Target, the molybdopterin synthase sulfur carrier subunit from Paracoccaceae: MVEINLWSGLRRLAGDQVVIPVTGSTVRAILDALVAAHPALAPVIKAGVSVSVNGEIVTDLNAPVAETDEVYLIQRIKGG

Starting antibody Fv, with each chain numbered sequentially: VH: EVQLVESGGGLVQPGGSLRLSCAASGFTLSSVDNSWVRQAPGKGLEWVATISQDGKSTYYLDSVKGRFTISRDSSKNTLYLQMNSLRAEDTAVYYCAPEDYNAFMYWGQGTLVTVSS VL: DIQMTQSPSSLSASVGDRVTITCKASQNIRRSVAWYQQKPGKAPKTLIYLATLLQTGVPSRFSGSGSGTDFTLTISSLQPEDFATYFCLQDYKDPFTFGQGTKVEIK

Here is the predicted structure of the unmutated complex.
Amino acid sequence: MVEINLWSGLRRLAGDQVVIPVTGSTVRAILDALVAAHPALAPVIKAGVSVSVNGEIVTDLNAPVAETDEVYLIQRIKGG
Amino acid sequence: EVQLVESGGGLVQPGGSLRLSCAASGFTLSSVDNSWVRQAPGKGLEWVATISQDGKSTYYLDSVKGRFTISRDSSKNTLYLQMNSLRAEDTAVYYCAPEDYNAFMYWGQGTLVTVSS
Amino acid sequence: DIQMTQSPSSLSASVGDRVTITCKASQNIRRSVAWYQQKPGKAPKTLIYLATLLQTGVPSRFSGSGSGTDFTLTISSLQPEDFATYFCLQDYKDPFTFGQGTKVEIK
Repeated sequence: MVEINLWSGLRRLAGDQVVIPVTGSTVRAILDALVAAHPALAPVIKAGVSVSVNGEIVTDLNAPVAETDEVYLIQRIKGG
Repeated sequence: EVQLVESGGGLVQPGGSLRLSCAASGFTLSSVDNSWVRQAPGKGLEWVATISQDGKSTYYLDSVKGRFTISRDSSKNTLYLQMNSLRAEDTAVYYCAPEDYNAFMYWGQGTLVTVSS
Repeated sequence: DIQMTQSPSSLSASVGDRVTITCKASQNIRRSVAWYQQKPGKAPKTLIYLATLLQTGVPSRFSGSGSGTDFTLTISSLQPEDFATYFCLQDYKDPFTFGQGTKVEIK
């Protein structure tokens, strides 16, 4: 399973879980699996998040993700 | 552009109260968690309090718990810190710091609170 | 609570020098470290987040490294505007805690 590391705001919505394991092989698939497992996160994730894979920001939702990858979600404040 | 304007600081005696405000523009405060961070004159930074984006949870530094209350008015896009039973060690510049990019990416210019007799 | 031990507390350097500042966390905090620059009378400015990611608008001479417990901020060629105090922050869990700061001064 891919370990998704949450930022503090998502942790607080997810019962203080730091990491959530999900099944998926693309950025899109792991985000969809995260929302399915934790519906409370859906509004934040649907509003838009950035993803860091192995220390690099990944913008392509079809980018591959391996189970050994370090995956971090990054919240973006949307300007006005 | 994102702007954060803190206000409500001033001189107060020990045991007194103040209410700090942080007016945000360029984004919606309820889209992120919001925090207050303080810095005593000539000292380092200290996290004080956080309110969750959905407003259901609040978190406090142990030394302020029970004395300070963080809150938010979404209709005014404004974050508040109610500070009661103020002590000399609460003297600091207080910054409004919404959480972005897994950290405090935006900071206001701060408002000074001085607690002295 | 997670302690962030920052070193050195101050250093003197010349323009052009390579400067290294470290933070050590009292427990594994993965990549949950940010670095801030603060000039006197100003609010902190974010340099680095998630240990290694450069904030938009920050010069490429700044870099961050580390994961787990040991983290480093590096300035590859110090410029006159880089004389400031630098702080690390852990945002792994509440309460968030800062290192005590490193003042970088002109030699």

All structures and binding effects here are computed predictions, not laboratory measurements.

## Step 1: light Tyr92

Q: After light p.Tyr92Phe, is the antibody predicted to bind more or less avidly?

A: Apparently neither, so the starting design remains the reference, the best so far. Either residue in this CDR-L3 position rests against target Val18 and hydrogen-bonds through its backbone to target Arg11, suggesting that the hydroxyl is dispensable. A backbone bond between heavy Gly26 and target Gly80 also disappears.

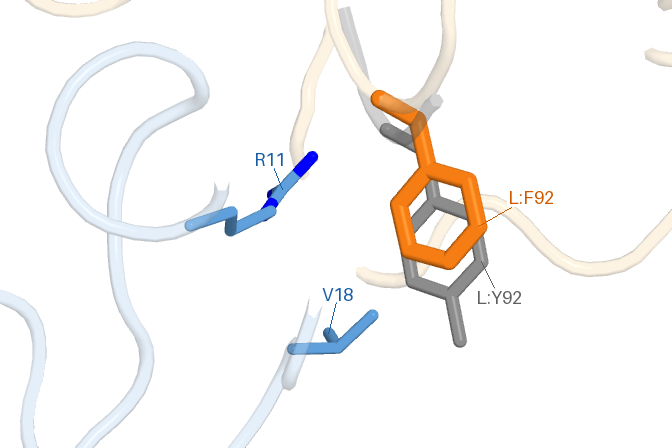
Light p.Tyr92Phe near target Arg11 and Val18, with the old side chain gray, the new one orange and target residues blue. Here and below, any dashes link polar atoms that lie close in one sampled model; the text follows the consensus of the predictions, so the two can differ.

## Step 2: light Arg31

Q: Does light p.Arg31Lys make the antibody bind better?

A: Yes, predicted binding rises, and this becomes the reference. Lysine keeps CDR-L1's salt bridge with target Glu70 and its packing against Glu70 and Tyr72, though a backbone hydrogen bond to Tyr72 is lost. Elsewhere, heavy Asn102 gains a bond to the target's Gln75 backbone and light Leu53 meets target Gly55, while heavy Ser31 releases target Gln75 and heavy Thr50 and Glu99 lose contacts with target Arg12. The benefit may lie in this wider rearrangement.

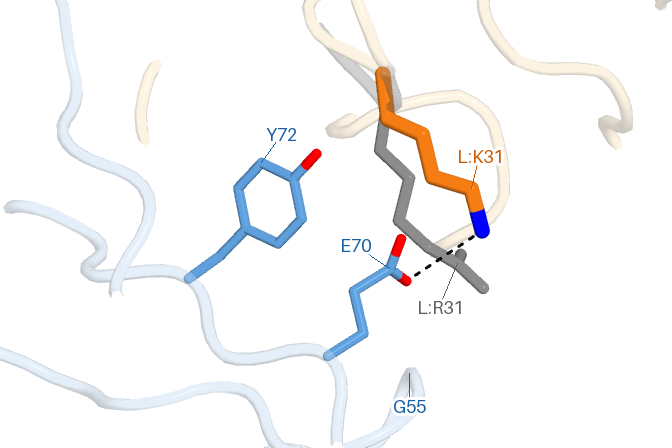
Light p.Arg31Lys with target Gly55, Glu70 and Tyr72.

## Step 3: heavy Tyr101

Q: Does heavy p.Tyr101Arg give better predicted affinity than the reference?

A: No, about equal, and it is set aside. Arginine in CDR-H3 gives up tyrosine's packing and hydrogen bond with target Arg76. It still lies against target Ile74 and pairs backbone to backbone with Gln75, which may be what matters most here.

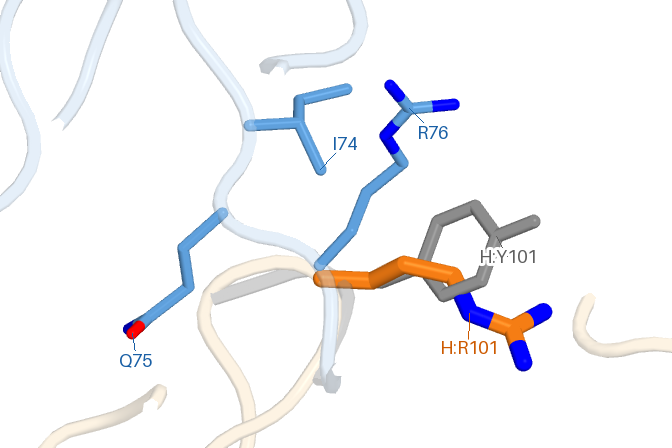
Heavy p.Tyr101Arg with target Ile74, Gln75 and Arg76.

## Step 4: light Tyr92

Q: Is the light p.Tyr92Trp variant expected to outperform the reference?

A: No, it is predicted to underperform, so tyrosine stays. The contacts with target Arg11 and Val18 persist, and light Asp91 adds a bond to Arg11, leaving the decline unexplained. Since phenylalanine is tolerated, tryptophan's double ring may simply be too bulky.

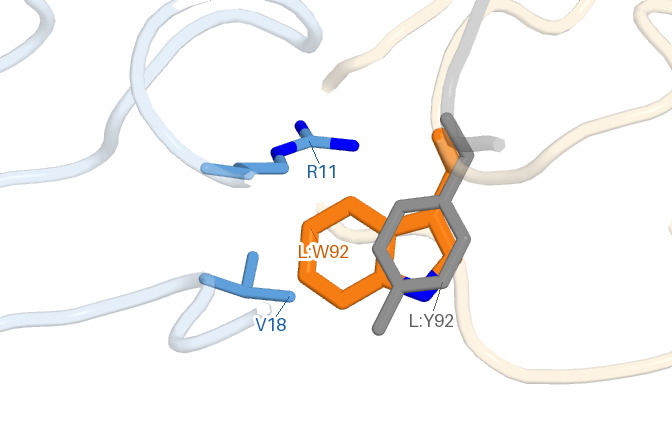
Light p.Tyr92Trp with target Arg11 and Val18.

## Step 5: heavy Phe27

Q: Does heavy p.Phe27Ile tend to improve or spoil modelled binding?

A: It tends to spoil it and is dropped. Both side chains touch Ile77 in the target's C-terminal tail, and heavy Ser31 and Glu99 even recover their bonds to target Gln75 and Arg12. A flat ring may support CDR-H1 better than branched isoleucine, though the contacts do not show this.

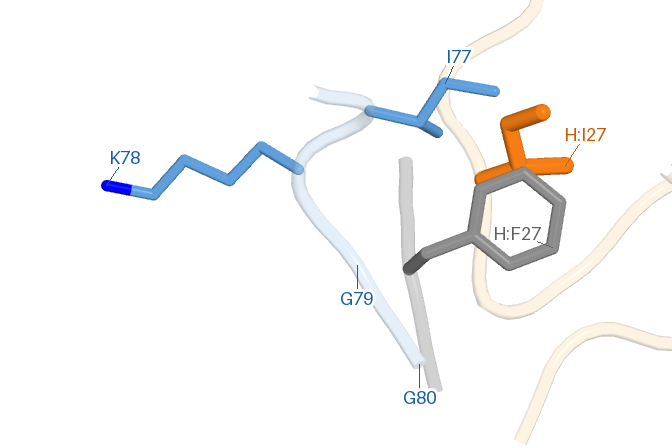
Heavy p.Phe27Ile with target Ile77, Lys78, Gly79 and Gly80.

## Step 6: heavy Met105

Q: After heavy p.Met105Gly, is the antibody predicted to bind more or less avidly?

A: More avidly, it seems, making this the new reference. Neither residue touches the target consistently, so contacts offer no explanation. Glycine's flexibility might help CDR-H3 settle against the target.

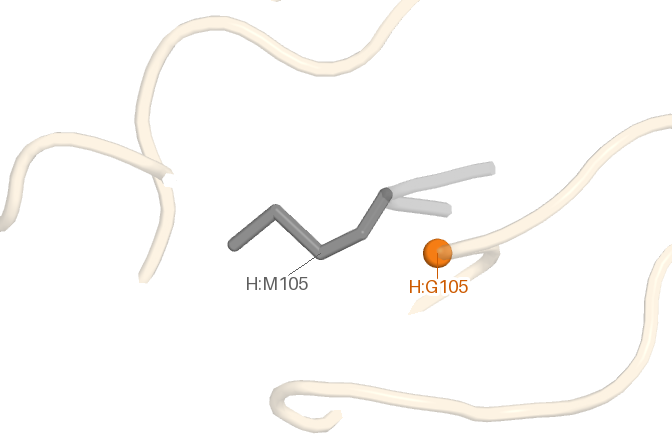
Heavy p.Met105Gly, with no target residue near enough to draw.

## Step 7: light Ser32, Tyr92 and Asp94

Q: Does light p.Ser32Tyr + p.Tyr92Phe + p.Asp94Glu make the antibody bind better?

A: Yes, computed binding goes up, and all three enter the reference. Where serine only grazed target Arg11, Tyr32 packs against target Trp7 and Tyr72 and hydrogen-bonds to the Leu6 backbone. Phe92 keeps its predecessor's contacts and adds packing on target Arg11. Glu94 loses aspartate's salt bridge with target Arg12 and merely brushes Ser8.

Elsewhere, heavy Thr28 and Ser31 engage target Lys78, heavy Glu99 bonds to target Gln75, and light Tyr49 leaves target Ile74. The new aromatic packing is a plausible source of the gain, but Tyr32 is never tested alone.

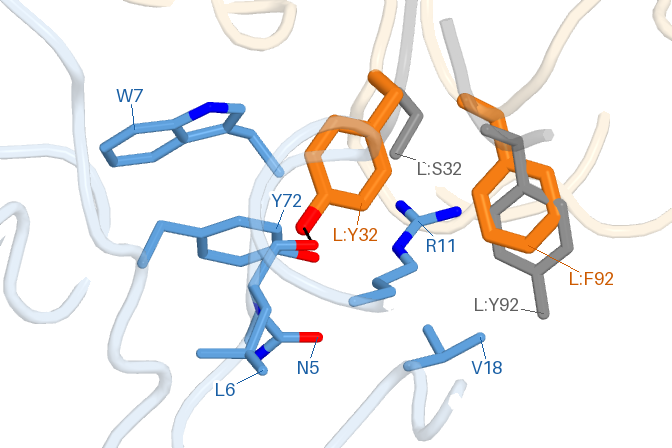
Light p.Ser32Tyr + p.Tyr92Phe with target Asn5, Leu6, Trp7, Arg11, Val18 and Tyr72.

## Step 8: light Leu53

Q: Does light p.Leu53Asn give better predicted affinity than the reference?

A: No, roughly the same, so leucine remains. This CDR-L2 position trades packing against target Gly55 and Ile57 for a hydrogen bond to the Gly55 backbone. The polar contact may just offset the lost nonpolar one.

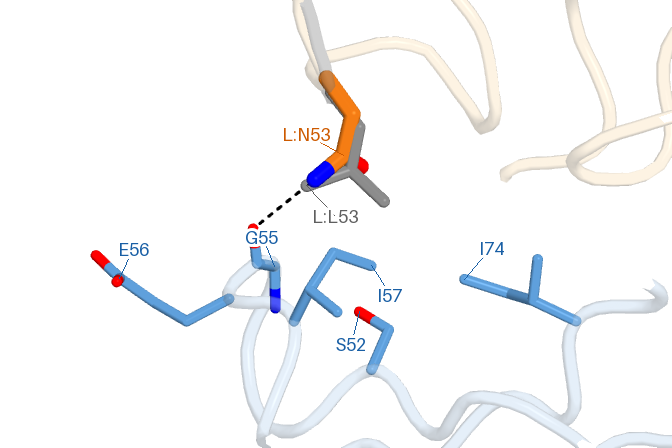
Light p.Leu53Asn with target Ser52, Gly55, Glu56, Ile57 and Ile74.

## Step 9: heavy Val32 and Asp100, light Val33

Q: Is heavy p.Val32Tyr + heavy p.Asp100Ala + light p.Val33Leu expected to outperform the reference?

A: No, predicted performance is on par, and none is kept. Heavy Tyr32 retains valine's packing on target Gln75 and Ile77, adding packing and a hydrogen bond at Arg76. Heavy Ala100 still touches target Ile77 but forfeits aspartate's bond to its backbone, along with the salt bridge and packing at Arg76. Light position 33 has no lasting target contact either way. Gains and losses may cancel, here and in shifts elsewhere.

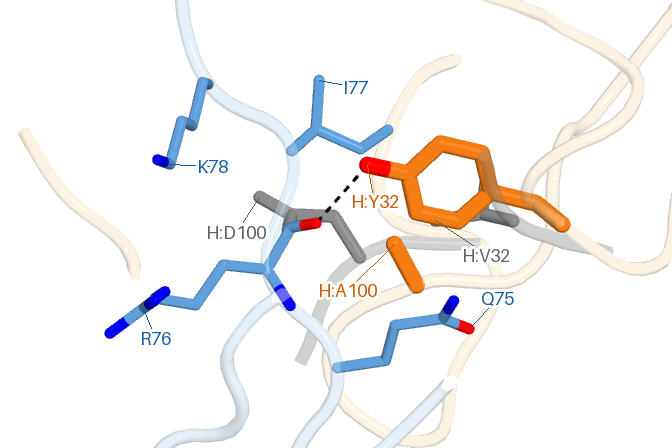
Heavy p.Val32Tyr + p.Asp100Ala with target Gln75, Arg76, Ile77 and Lys78.

## Step 10: heavy Lys56

Q: Does heavy p.Lys56Arg tend to improve or spoil modelled binding?

A: It seems to do neither, and the reference stands. The replacement preserves a positive charge at a CDR-H2 position that does not engage the target. Neighboring heavy Ser57 comes to rest on target Arg12, without evident benefit.

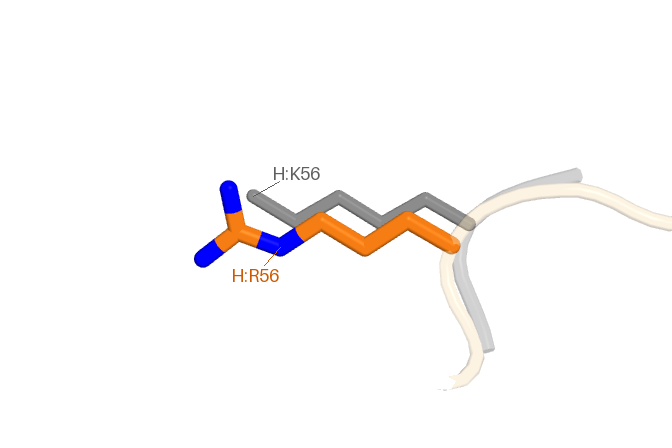
Heavy p.Lys56Arg, with no target residue near enough to draw.

## Step 11: heavy Ser57

Q: After heavy p.Ser57Asn, is the antibody predicted to bind more or less avidly?

A: Binding looks unchanged, so serine stays. Both small polar residues only skim Arg12 on the target's helix, probably too lightly to matter.

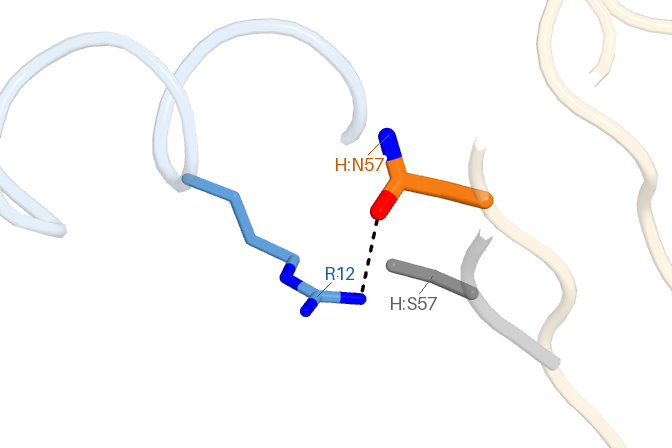
Heavy p.Ser57Asn with target Arg12.

## Step 12: heavy Tyr101

Q: Does heavy p.Tyr101Met make the antibody bind better?

A: No, predicted binding holds about level, and tyrosine is retained. Methionine preserves the packing on target Ile74 and Arg76 and the backbone pairing with Gln75, losing the hydrogen bond to Arg76. As with arginine, a long side chain seems able to stand in for the ring.

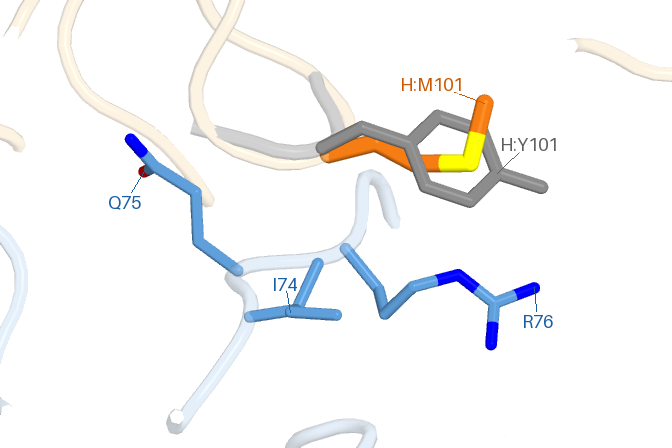
Heavy p.Tyr101Met with target Ile74, Gln75 and Arg76.

## Step 13: light Lys93

Q: Does light p.Lys93Ser give better predicted affinity than the reference?

A: No, about equal, and it is not adopted. Either CDR-L3 residue makes only glancing contact with target Ser8 and Arg11, so lysine's length and charge appear to contribute little.

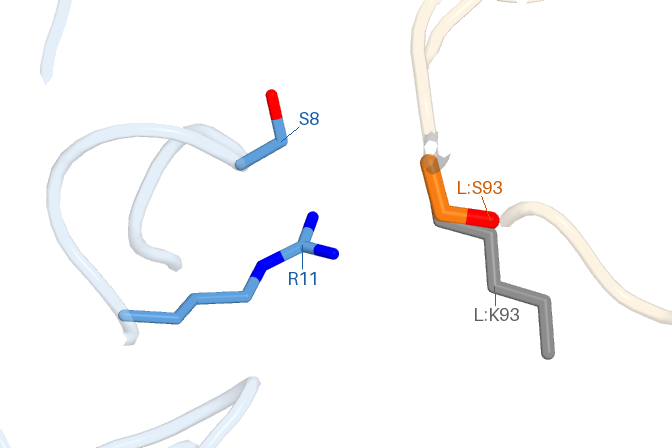
Light p.Lys93Ser with target Ser8 and Arg11.

## Step 14: heavy Asp33 and Tyr106, light Glu94

Q: Is heavy p.Asp33Thr + heavy p.Tyr106Trp + light p.Glu94Asn expected to outperform the reference?

A: No, it is predicted to match the reference, which stays. Heavy Thr33 loses aspartate's faint contact with target Gly9 and Gln75. Heavy Trp106 only grazes target Ile77, where tyrosine packed, and light position 94 still just brushes target Ser8. Heavy Asn102 also lets go of target Trp7 and Leu73, while light Tyr49 regains target Ile74. The separate effects cannot be told apart.

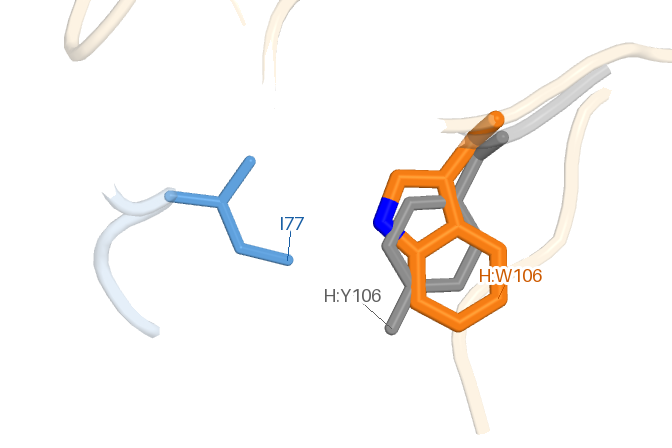
Heavy p.Tyr106Trp with target Ile77.

## Step 15: light Glu94

Q: Does light p.Glu94Ser tend to improve or spoil modelled binding?

A: Seemingly neither, so glutamate stays. Serine gives up the marginal contact with target Ser8, while heavy Ser57 meets target Arg12 and light Leu53 leaves target Ile57. An acidic side chain appears unnecessary here.

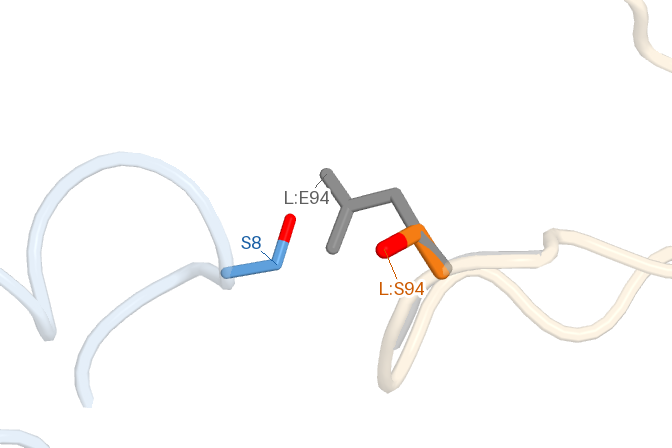
Light p.Glu94Ser with target Ser8.

## The resulting design

The best design comes from step 7 and carries heavy p.Met105Gly with light p.Arg31Lys + p.Ser32Tyr + p.Tyr92Phe + p.Asp94Glu. It is predicted to bind far better than the start, with a confidently modelled interface.

Its sequence: VH: EVQLVESGGGLVQPGGSLRLSCAASGFTLSSVDNSWVRQAPGKGLEWVATISQDGKSTYYLDSVKGRFTISRDSSKNTLYLQMNSLRAEDTAVYYCAPEDYNAFGYWGQGTLVTVSS VL: DIQMTQSPSSLSASVGDRVTITCKASQNIRKYVAWYQQKPGKAPKTLIYLATLLQTGVPSRFSGSGSGTDFTLTISSLQPEDFATYFCLQDFKEPFTFGQGTKVEIK

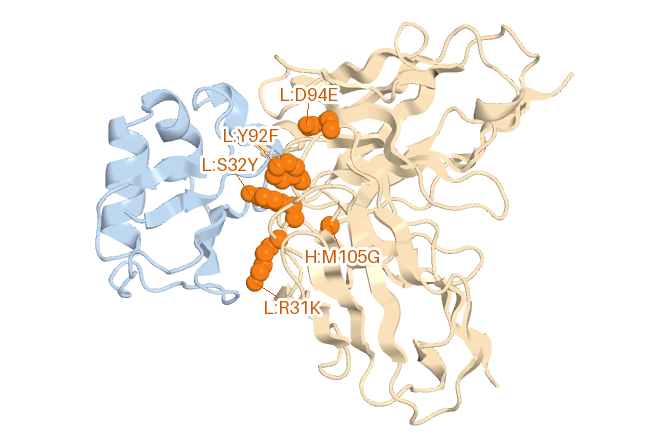
The whole final complex, with the target pale blue, the antibody pale orange and side chains differing from the start as orange spheres.

## What this target wants

The predictions favor a heavy chain that grips the target from Ile74 to Lys78. Heavy Phe27, Val32, Asp100 and Tyr106 surround target Ile77, Asp100 pairs with target Arg76, and Thr28, Tyr101 and Asn102 hydrogen-bond to the target's backbone. Heavy position 101 accepts several long side chains, while position 105 does better with glycine than methionine.

On the light chain, they favor lysine at 31 opposite target Glu70 and a single aromatic ring at 92 beside target Arg11 and Val18. Tyrosine at 32 against target Trp7 and Tyr72 also looks useful, though its evidence comes from a combined replacement.

The replacements to avoid are tryptophan at light 92 and isoleucine at heavy 27, both predicted to weaken binding despite keeping their contacts. Those tried singly at heavy 56 and 57 and light 53, 93 and 94 make little computed difference.